The target is a DRBM domain-containing protein from Gelatoporiaceae.

Target sequence: MSTDDGVVALNNLLQQRNELHLLVWEDKPSGPRHDTIWTSRCRLQGEVIGEGQGGQKQKARNMAAKEAVKALTNLENH

Starting antibody Fv, numbered sequentially along each chain (H: marks heavy, L: light, and target residues have no prefix): VH: EVQLQESGPGLVKPGGSLSLSCAASGFTISYAMMSWVRQTPERGLEWVAYISTIGYTDYAPSTVKGRFTVSRDNAKNTLYLQMNSLTSEDTAVYYCAAHNIFTPTLKAYWGQGTLVTVSS VL: DIQMTQSPASLSASVGDRVTITCRASENIRYALAWYQQKPGKSPKLLVYNVNSLAEGVPSRFSGSGSGTDFSLTISSLQPEDFATYYCQHLFGSPPTFGSGTKLEIK

This is the structural model for those sequences.
């Protein structure tokens, strides 16, 4: 099971909800020139629902997406 | 019936501090993004800060300038805004607002507003 | 910051008229646009979210349209209770700024 597919899981969940078009990514690099740390946030309808970090943008997004899937699952219909 | 009720003293001198609260009933604030929005006749509606359902905070850069802190107490079902180093530009009606995006139709609620006056 | 420019700043119209209010974003905000109504002495009320989704309880004479940078709120047959100020807000990123408002006066 690939842990690199957090974004795929989030996209699939939002597709089922007909909300994928409402997802916005904010990616921000930081740190030294050749040791960049990416911080990625995913927003749904204005709300930050996940954040992650990694040495690559895709890894940061995958971590953020895993948090977002957990939040969406835990908060559904509350 | 969902209700958001702001409270706060209303009058403070320039350079002073003030803490606003917003008590919620009829829903649990941890299920919603909670926001502070302020209003003057000249500037209209102006977003101040929010705290997301999962605890991330964000602030208006030009408004806050390191002066305001949003927080919540889930046990008291209450949202807070700590305001420091106040100036006359901070005079406004302050609203708390709630947005729940986790229901099939977005649920949104607003308080009645509380006037904050910063004056000598 | 993304600026939201509303026009007109005010407008007068008669009961039964079709009224359109516009909102322009300084950057592409895709579908992240909400409209609020505020009556005198009252708090704002969400009318429309995600460009064209009506909030619960909002009459069908209200509709939203647009995408990207250009957005509109239309009232198809103006009623006396629609006298209010209308605000747009983007929810694309931070800060989620509001437009300056459009005051609708009914004559």
């Amino acid at each position: 099971m690939s842990t690199d597919d957090g974004v795929v899981a989030l996209n699939n969940l939002l597709q089922q909800r007909n909300e994928l078009h409402l997802l916005v990514w904010e990616d921000k690099p930081s740190g030294p020139r050749h040791d960049t740390i990416w911080t990625s946030r995913c927003r749904l309808q204005g709300e930050v629902i996940g954040e992650g970090q990694g040495g690559q943008k895709q890894k940061a997004r995958n971590m953020a997406a895993k948090e977002a899937v957990k939040a969406l699952t835990n908060l559904e219909n509350h | 019936e969902v209700q958001l009720q702001e409270s706060g003293p209303g009058l403070v001198k320039p350079g002073g501090s003030l803490s606003l609260s917003c008590a919620a009933s009829g829903f649990t604030i941890s299920y919603a993004m909670m926001s502070w929005v302020r209003q003057t006749p000249e500037r209209g509606l102006e977003w101040v800060a929010y705290i997301s359902t999962i605890g991330y905070t964000d602030y208006a850069p030009s408004t806050v300038k390191g002066r305001f802190t949003v927080s919540r107490d889930n046990a008291k079902n209450t949202l807070y805004l700590q305001m420091n180093s106040l100036t006359s530009e901070d005079t406004a009606v302050y609203y708390c607002a709630a947005h729940n995006i986790f229901t099939p139709t977005l649920k949104a609620y607003w308080g009645q507003g509380t006037l904050v006056t910063v004056s000598s | 910051d993304i600026q939201m420019t509303q026009s007109p700043a005010s407008l007068s119209a008669s009961v039964g008229d079709r009224v359109t209010i516009t909102c322009r974003a300084s950057e592409n905000i895709r579908y992240a646009l909400a409209w609020y109504q505020q009556k005198p002495g009252k708090s704002p009320k969400l009318l429309v979210y995600n460009v064209n989704s009506l909030a619960e309880g909002v009459p069908s004479r209200f509709s939203g349209s647009g995408s990207g940078t250009d957005f509109s709120l239309t009232i198809s047959s103006l009623q006396p209770e629609d006298f209010a100020t209308y605000y747009c807000q983007h929810l694309f990123g931070s800060p989620p700024t509001f437009g300056s408002g459009t005051k609708l006066e009914i004559k």

All structures and binding effects here are predictions from modelled interfaces, not measurements.

How does the H:T53I variant bind compared with the starting design? It is predicted to bind more weakly. In CDR-H2, H:T53 hydrogen-bonds to the target's E47 through both backbone and side chain, and rests against L75. Isoleucine keeps the backbone bond but has no hydroxyl for the other, and the L75 contact goes too. Nearby, H:Y56 loses its hydrogen bond to E67. New packing by H:I54 and H:Y56 apparently cannot make up for these losses, so the start remains the running best.

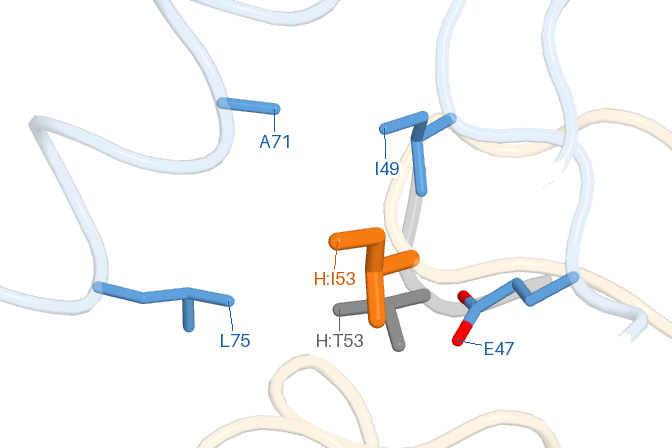
H:T53I beside E47, I49, A71 and L75, with the old side chain gray, the new one orange and target residues blue. Here and below, any dashes link polar atoms that lie close in one sampled model; the text counts only contacts that most of the models share.

Does L:F92Y make the binder stickier? Yes, the model expects it to be stickier. This CDR-L3 residue lies against V24, on a target strand, both as phenylalanine and as tyrosine. The added hydroxyl finds no new partner, so the contacts leave the gain unexplained. L:F92Y is carried into the running best.

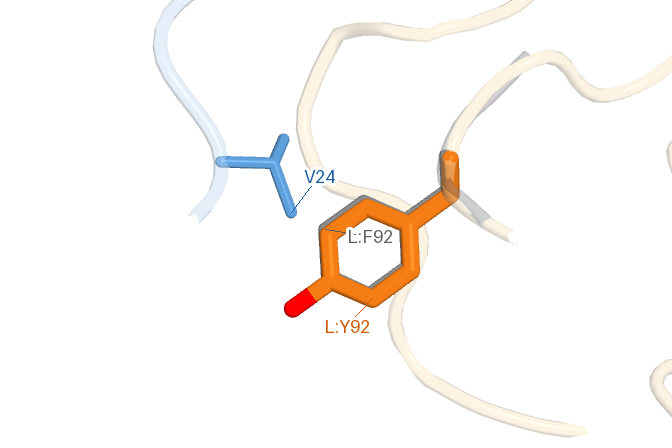
L:F92Y next to the target's V24.

Do H:S30R and H:F102E together reduce the binder's hold? Yes, the predicted hold is greatly reduced. H:S30 in CDR-H1 only grazes L75, while H:F102 in CDR-H3 packs against E47, L72 and L75. The variant cannot be placed reliably on the target, so its contacts are unknown. Glutamate would put a negative charge beside two leucines and another glutamate, a plausible problem, though the arginine may share the blame. Neither swap is kept.

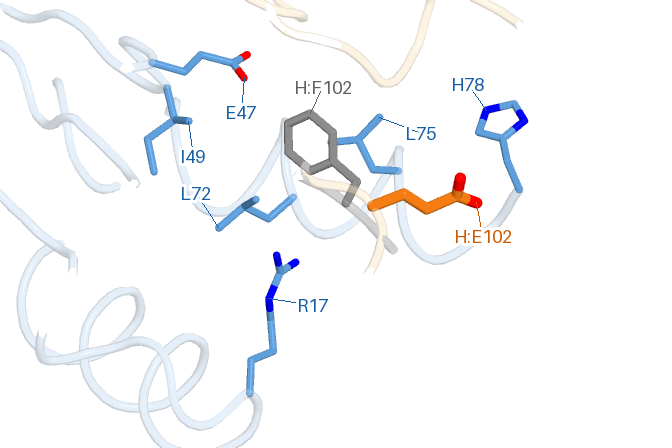
H:F102E with the target's R17, E47, I49, L72, L75 and H78.

Is binding better after H:D58N and L:Y49G, or not? It is not; the prediction is far worse. In the running best, H:D58 of CDR-H2 sits at the edge of contact with R41 and R43, and the framework residue L:Y49 brushes Q45. No dependable bound structure emerges for the variant. Asparagine removes a charge that complements the arginines, and glycine removes a ring that may support neighbouring loops. Either could matter, and both are dropped.

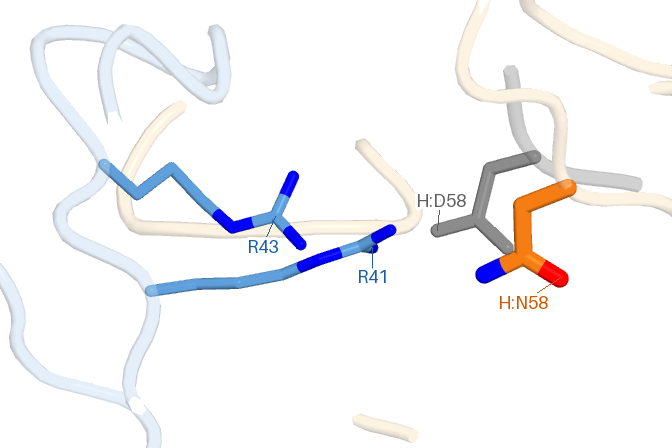
H:D58N near R41 and R43, with the variant laid onto the earlier design's pose.

Is a variant with H:T53N and L:L91M likely to gain or lose affinity? It is likely to lose a great deal. H:T53 bonds to E47, L:L91 in CDR-L3 packs against G46, and with both replaced the model finds no convincing fit. Asparagine can form hydrogen bonds, but it differs from threonine in reach and shape. Taken with the isoleucine result, this suggests that position 53 wants threonine's particular geometry, although the methionine could also be responsible. The running best stands.

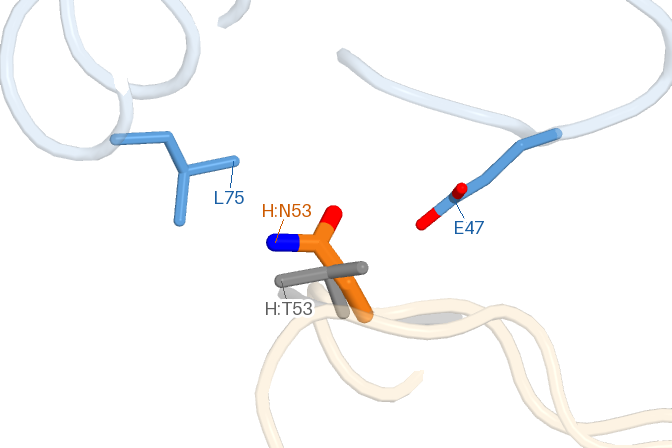
H:T53N beside the target's E47 and L75.

Could H:I101L with L:S94G boost binding? No, the pair is predicted to reduce it sharply. H:I101 in CDR-H3 packs on L44 and Q45, whereas leucine, branched differently, leaves L44 and touches Q45 and E47. In CDR-L3, a serine that skimmed E26 and R43 becomes a glycine whose backbone bonds to E26. Elsewhere, H:Y56 trades E67 for R41, and H:N100 loses its bond to the backbone of H78. The new bonds seem a poor exchange for the old contacts, and the pair is discarded.

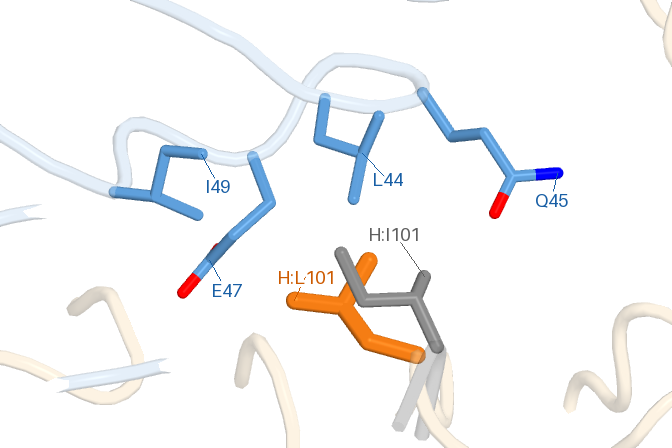
H:I101L among the target's L44, Q45, E47 and I49.

How does a variant carrying H:Y31R and H:F102L compare with the running best? It is expected to bind far more weakly. H:Y31 in CDR-H1 lies on L75 and H78, and H:F102 also covers L75, along with E47 and L72. The variant's placement is too uncertain to read. Leucine is still hydrophobic, but the round removes two broad rings from one patch near the target's C terminus, which may leave it poorly covered. Both rings stay.

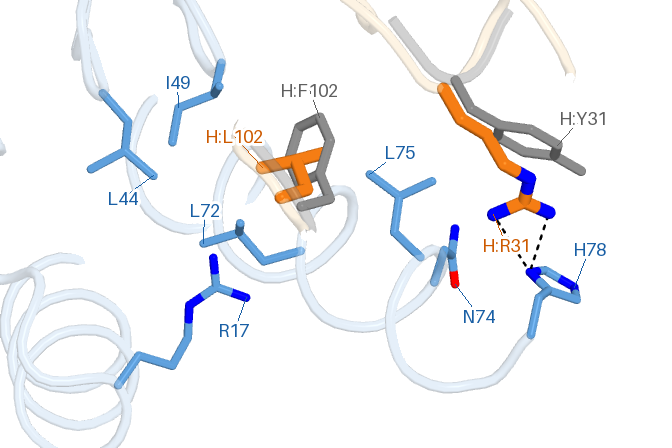
H:F102L and H:Y31R with nearby target residues, including I49, L72, L75 and H78.

Do H:I54L and L:Y49R make the binder stickier? No, it is modelled as less sticky. Leucine at this CDR-H2 position meets the same I49, E67 and A71 as isoleucine, and the arginine turns a faint contact with Q45 into a hydrogen bond. However, H:Y50 loses its bond to R43, and H:S52 loses both its packing on E47 and its bond to the V48 backbone. H:I101 does pick up E47, but the loosening along CDR-H2 may outweigh the gains. Neither swap goes forward.

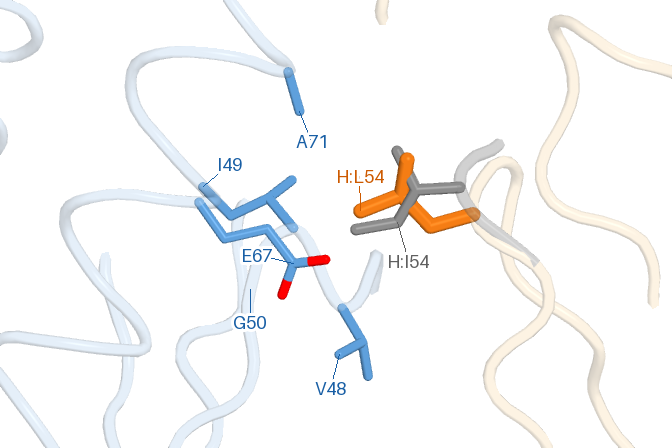
H:I54L against the target's V48, I49, G50, E67 and A71.

Might H:S30Y and L:Y49E weaken the hold on the target? Yes, the computed hold is much weaker. The original residues make only glancing contacts, with L75 and Q45 respectively, and the variant has no trustworthy docked structure to explain the drop. Glycine, arginine and glutamate at L:49 have now all appeared in losing pairs, which hints that the tyrosine matters without proving it. The running best is unchanged.

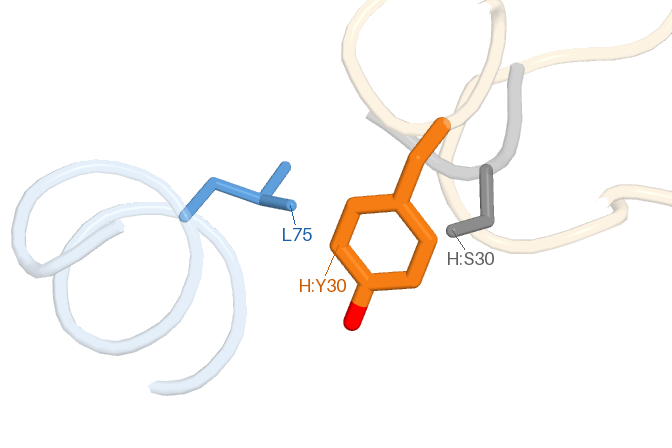
H:S30Y near the target's L75.

Is binding better after H:I54P and H:F102T? No, it is predicted to be far worse. Proline retains I49 and A71 but gives up E67, and the small threonine reaches only L75, abandoning E47 and L72. Once again H:Y56 leaves E67, this time for I49 and G50, and H:N100 lets go of H78. A new backbone bond from H:T57 to R41 does not rescue the variant. Reduced coverage of the target's helix is a likely cause, and both swaps are set aside.

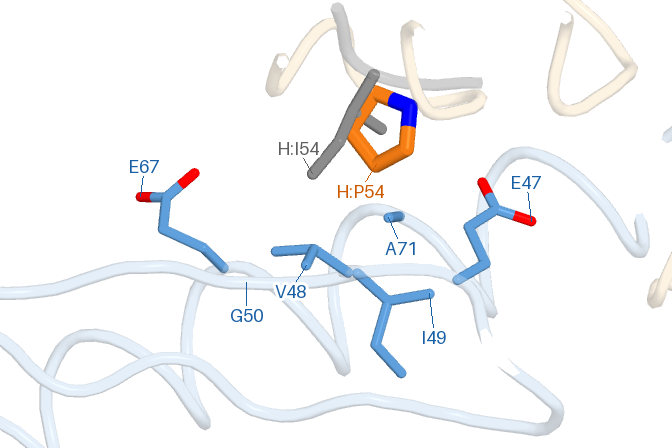
H:I54P with the target's E47, V48, I49, G50, E67 and A71.

Would H:S52R with H:I54Y gain or lose affinity? A large loss is expected. The small H:S52 tucks against E47 and bonds to the V48 backbone, while H:I54 fits against I49, E67 and A71. The model cannot settle on a pose for the variant. Arginine might look attractive beside a glutamate, but two bulky side chains probably crowd a loop already lying close against the target. The pair is not kept.

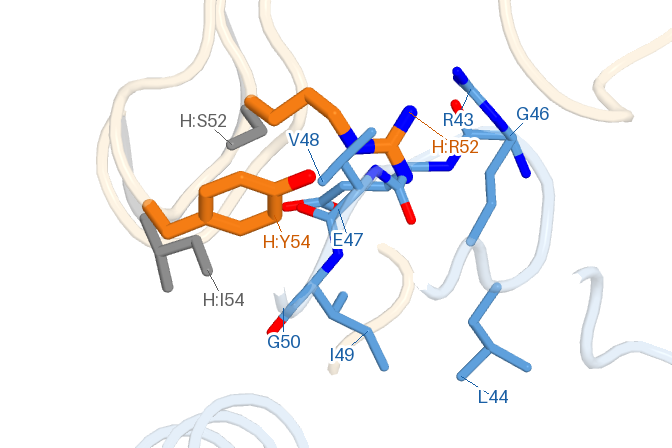
H:I54Y and H:S52R near E47, V48, I49 and G50, with the variant laid onto the earlier design's pose.

Could H:L106I alone boost binding? No, it is predicted to cut binding severely. This CDR-H3 leucine scarcely reaches Q45, yet the isoleucine variant has no reliable bound arrangement. So faint a contact does not explain the result. Branching closer to the backbone may disturb the loop that presents H:I101 and H:F102, and the leucine stays.

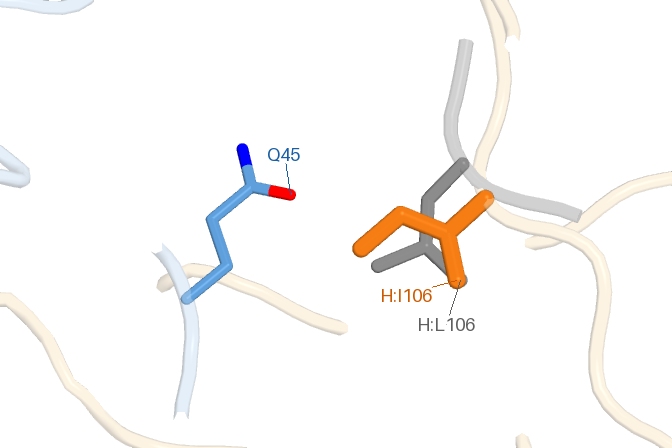
H:L106I near the target's Q45.

How well does a variant with H:Y50F and H:I101F bind? Its predicted binding is far weaker than that of the running best. H:Y50 in CDR-H2 hydrogen-bonds to R43, and phenylalanine lacks the hydroxyl to do so. At H:101, a large ring replaces the isoleucine that fits against L44 and Q45. With no credible pose for the variant, a lost bond and a poor fit both remain possible causes. Both swaps are dropped.

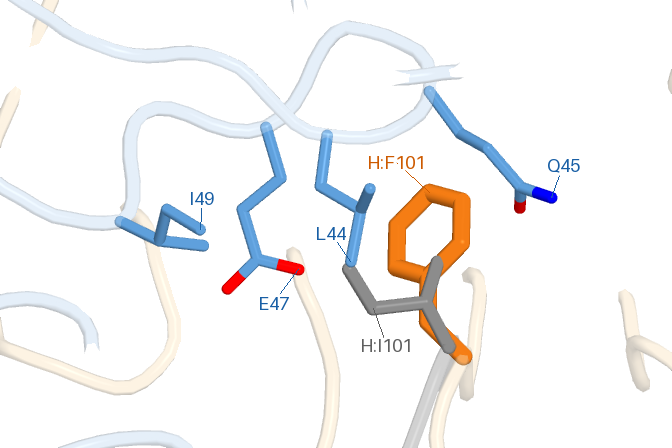
H:I101F beside the target's L44, Q45, E47 and I49.

Do H:A32S and L:G93L make the binder stickier? Yes, stickier, according to the model. H:32 in CDR-H1 has no lasting target contact as either alanine or serine. In CDR-L3, the glycine barely reaches E26 and R43, whereas leucine packs against E26, whose side chain offers a nonpolar stretch below its charged tip. That added surface is the visible change, though an indirect effect of the serine cannot be excluded. Both swaps join the running best.

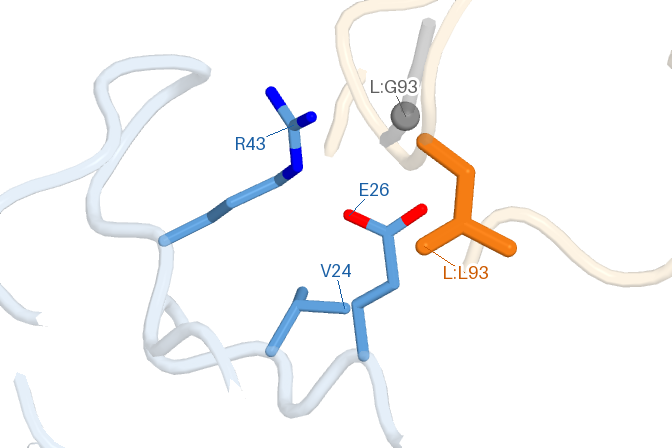
L:G93L with the target's V24, E26 and R43.

Do H:H99R and L:P96Y reduce the binder's hold? No, the predicted hold becomes firmer. Neither original residue touches the target consistently, and the new CDR-H3 arginine only brushes Q45. The new CDR-L3 tyrosine, however, packs on G46 and hydrogen-bonds to both its backbone and R43. L:L91 also settles onto G46, while H:Y50 gives up its own bond to R43. Glycine leaves room for a ring to approach, so the tyrosine looks like the main contributor, although it is not tested alone. Both swaps are kept.

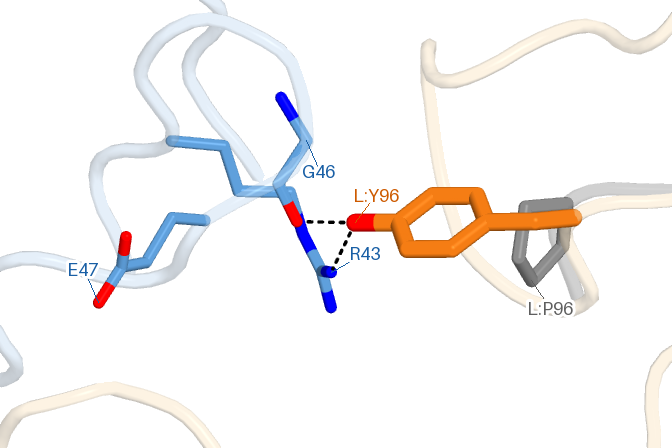
L:P96Y beside the target's R43, G46 and E47.

The overall best design carries H:A32S, H:H99R, L:F92Y, L:G93L and L:P96Y. It is predicted to bind far better than the start, and its interface is modelled with confidence.

Final sequence: VH: EVQLQESGPGLVKPGGSLSLSCAASGFTISYSMMSWVRQTPERGLEWVAYISTIGYTDYAPSTVKGRFTVSRDNAKNTLYLQMNSLTSEDTAVYYCAARNIFTPTLKAYWGQGTLVTVSS VL: DIQMTQSPASLSASVGDRVTITCRASENIRYALAWYQQKPGKSPKLLVYNVNSLAEGVPSRFSGSGSGTDFSLTISSLQPEDFATYYCQHLYLSPYTFGSGTKLEIK

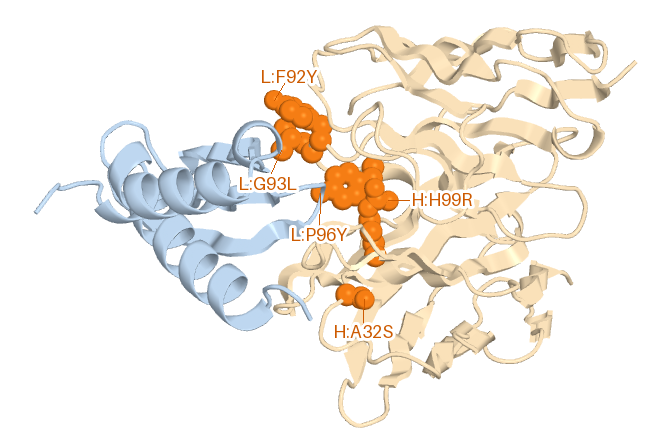
The whole final complex, with the target pale blue, the binder pale orange and side chains that differ from the start as orange spheres.

The predictions favor a binder that grips the target from R43 to I49, together with the neighbouring helix. Around E47 and V48, they favor small hydroxyl side chains at H:S52 and H:T53, with H:Y50 bonding to the V48 backbone. The helix face suits hydrophobic and aromatic residues: H:I54 on A71 and the adjacent I49, H:F102 on L72 and L75, and H:Y31 on L75 and H78. H:Y56 supplies a hydrogen bond to E67 that several weaker variants lose, H:I101 fits L44 and Q45, and the acidic H:D58 forms salt bridges with R41 and R43.

From the light chain, the predictions favor tyrosine at L:92 over V24, leucine at L:93 across V24 and E26, and tyrosine at L:96 reaching G46 and R43. They disfavor removing the heavy chain's contacting rings, crowding CDR-H2 or replacing L:Y49, though these lessons rest on paired swaps. Single swaps argue more directly against losing the hydroxyl of H:T53 or exchanging H:L106 for isoleucine. The gains expected here come from keeping the heavy chain's main contacts and building out CDR-L3.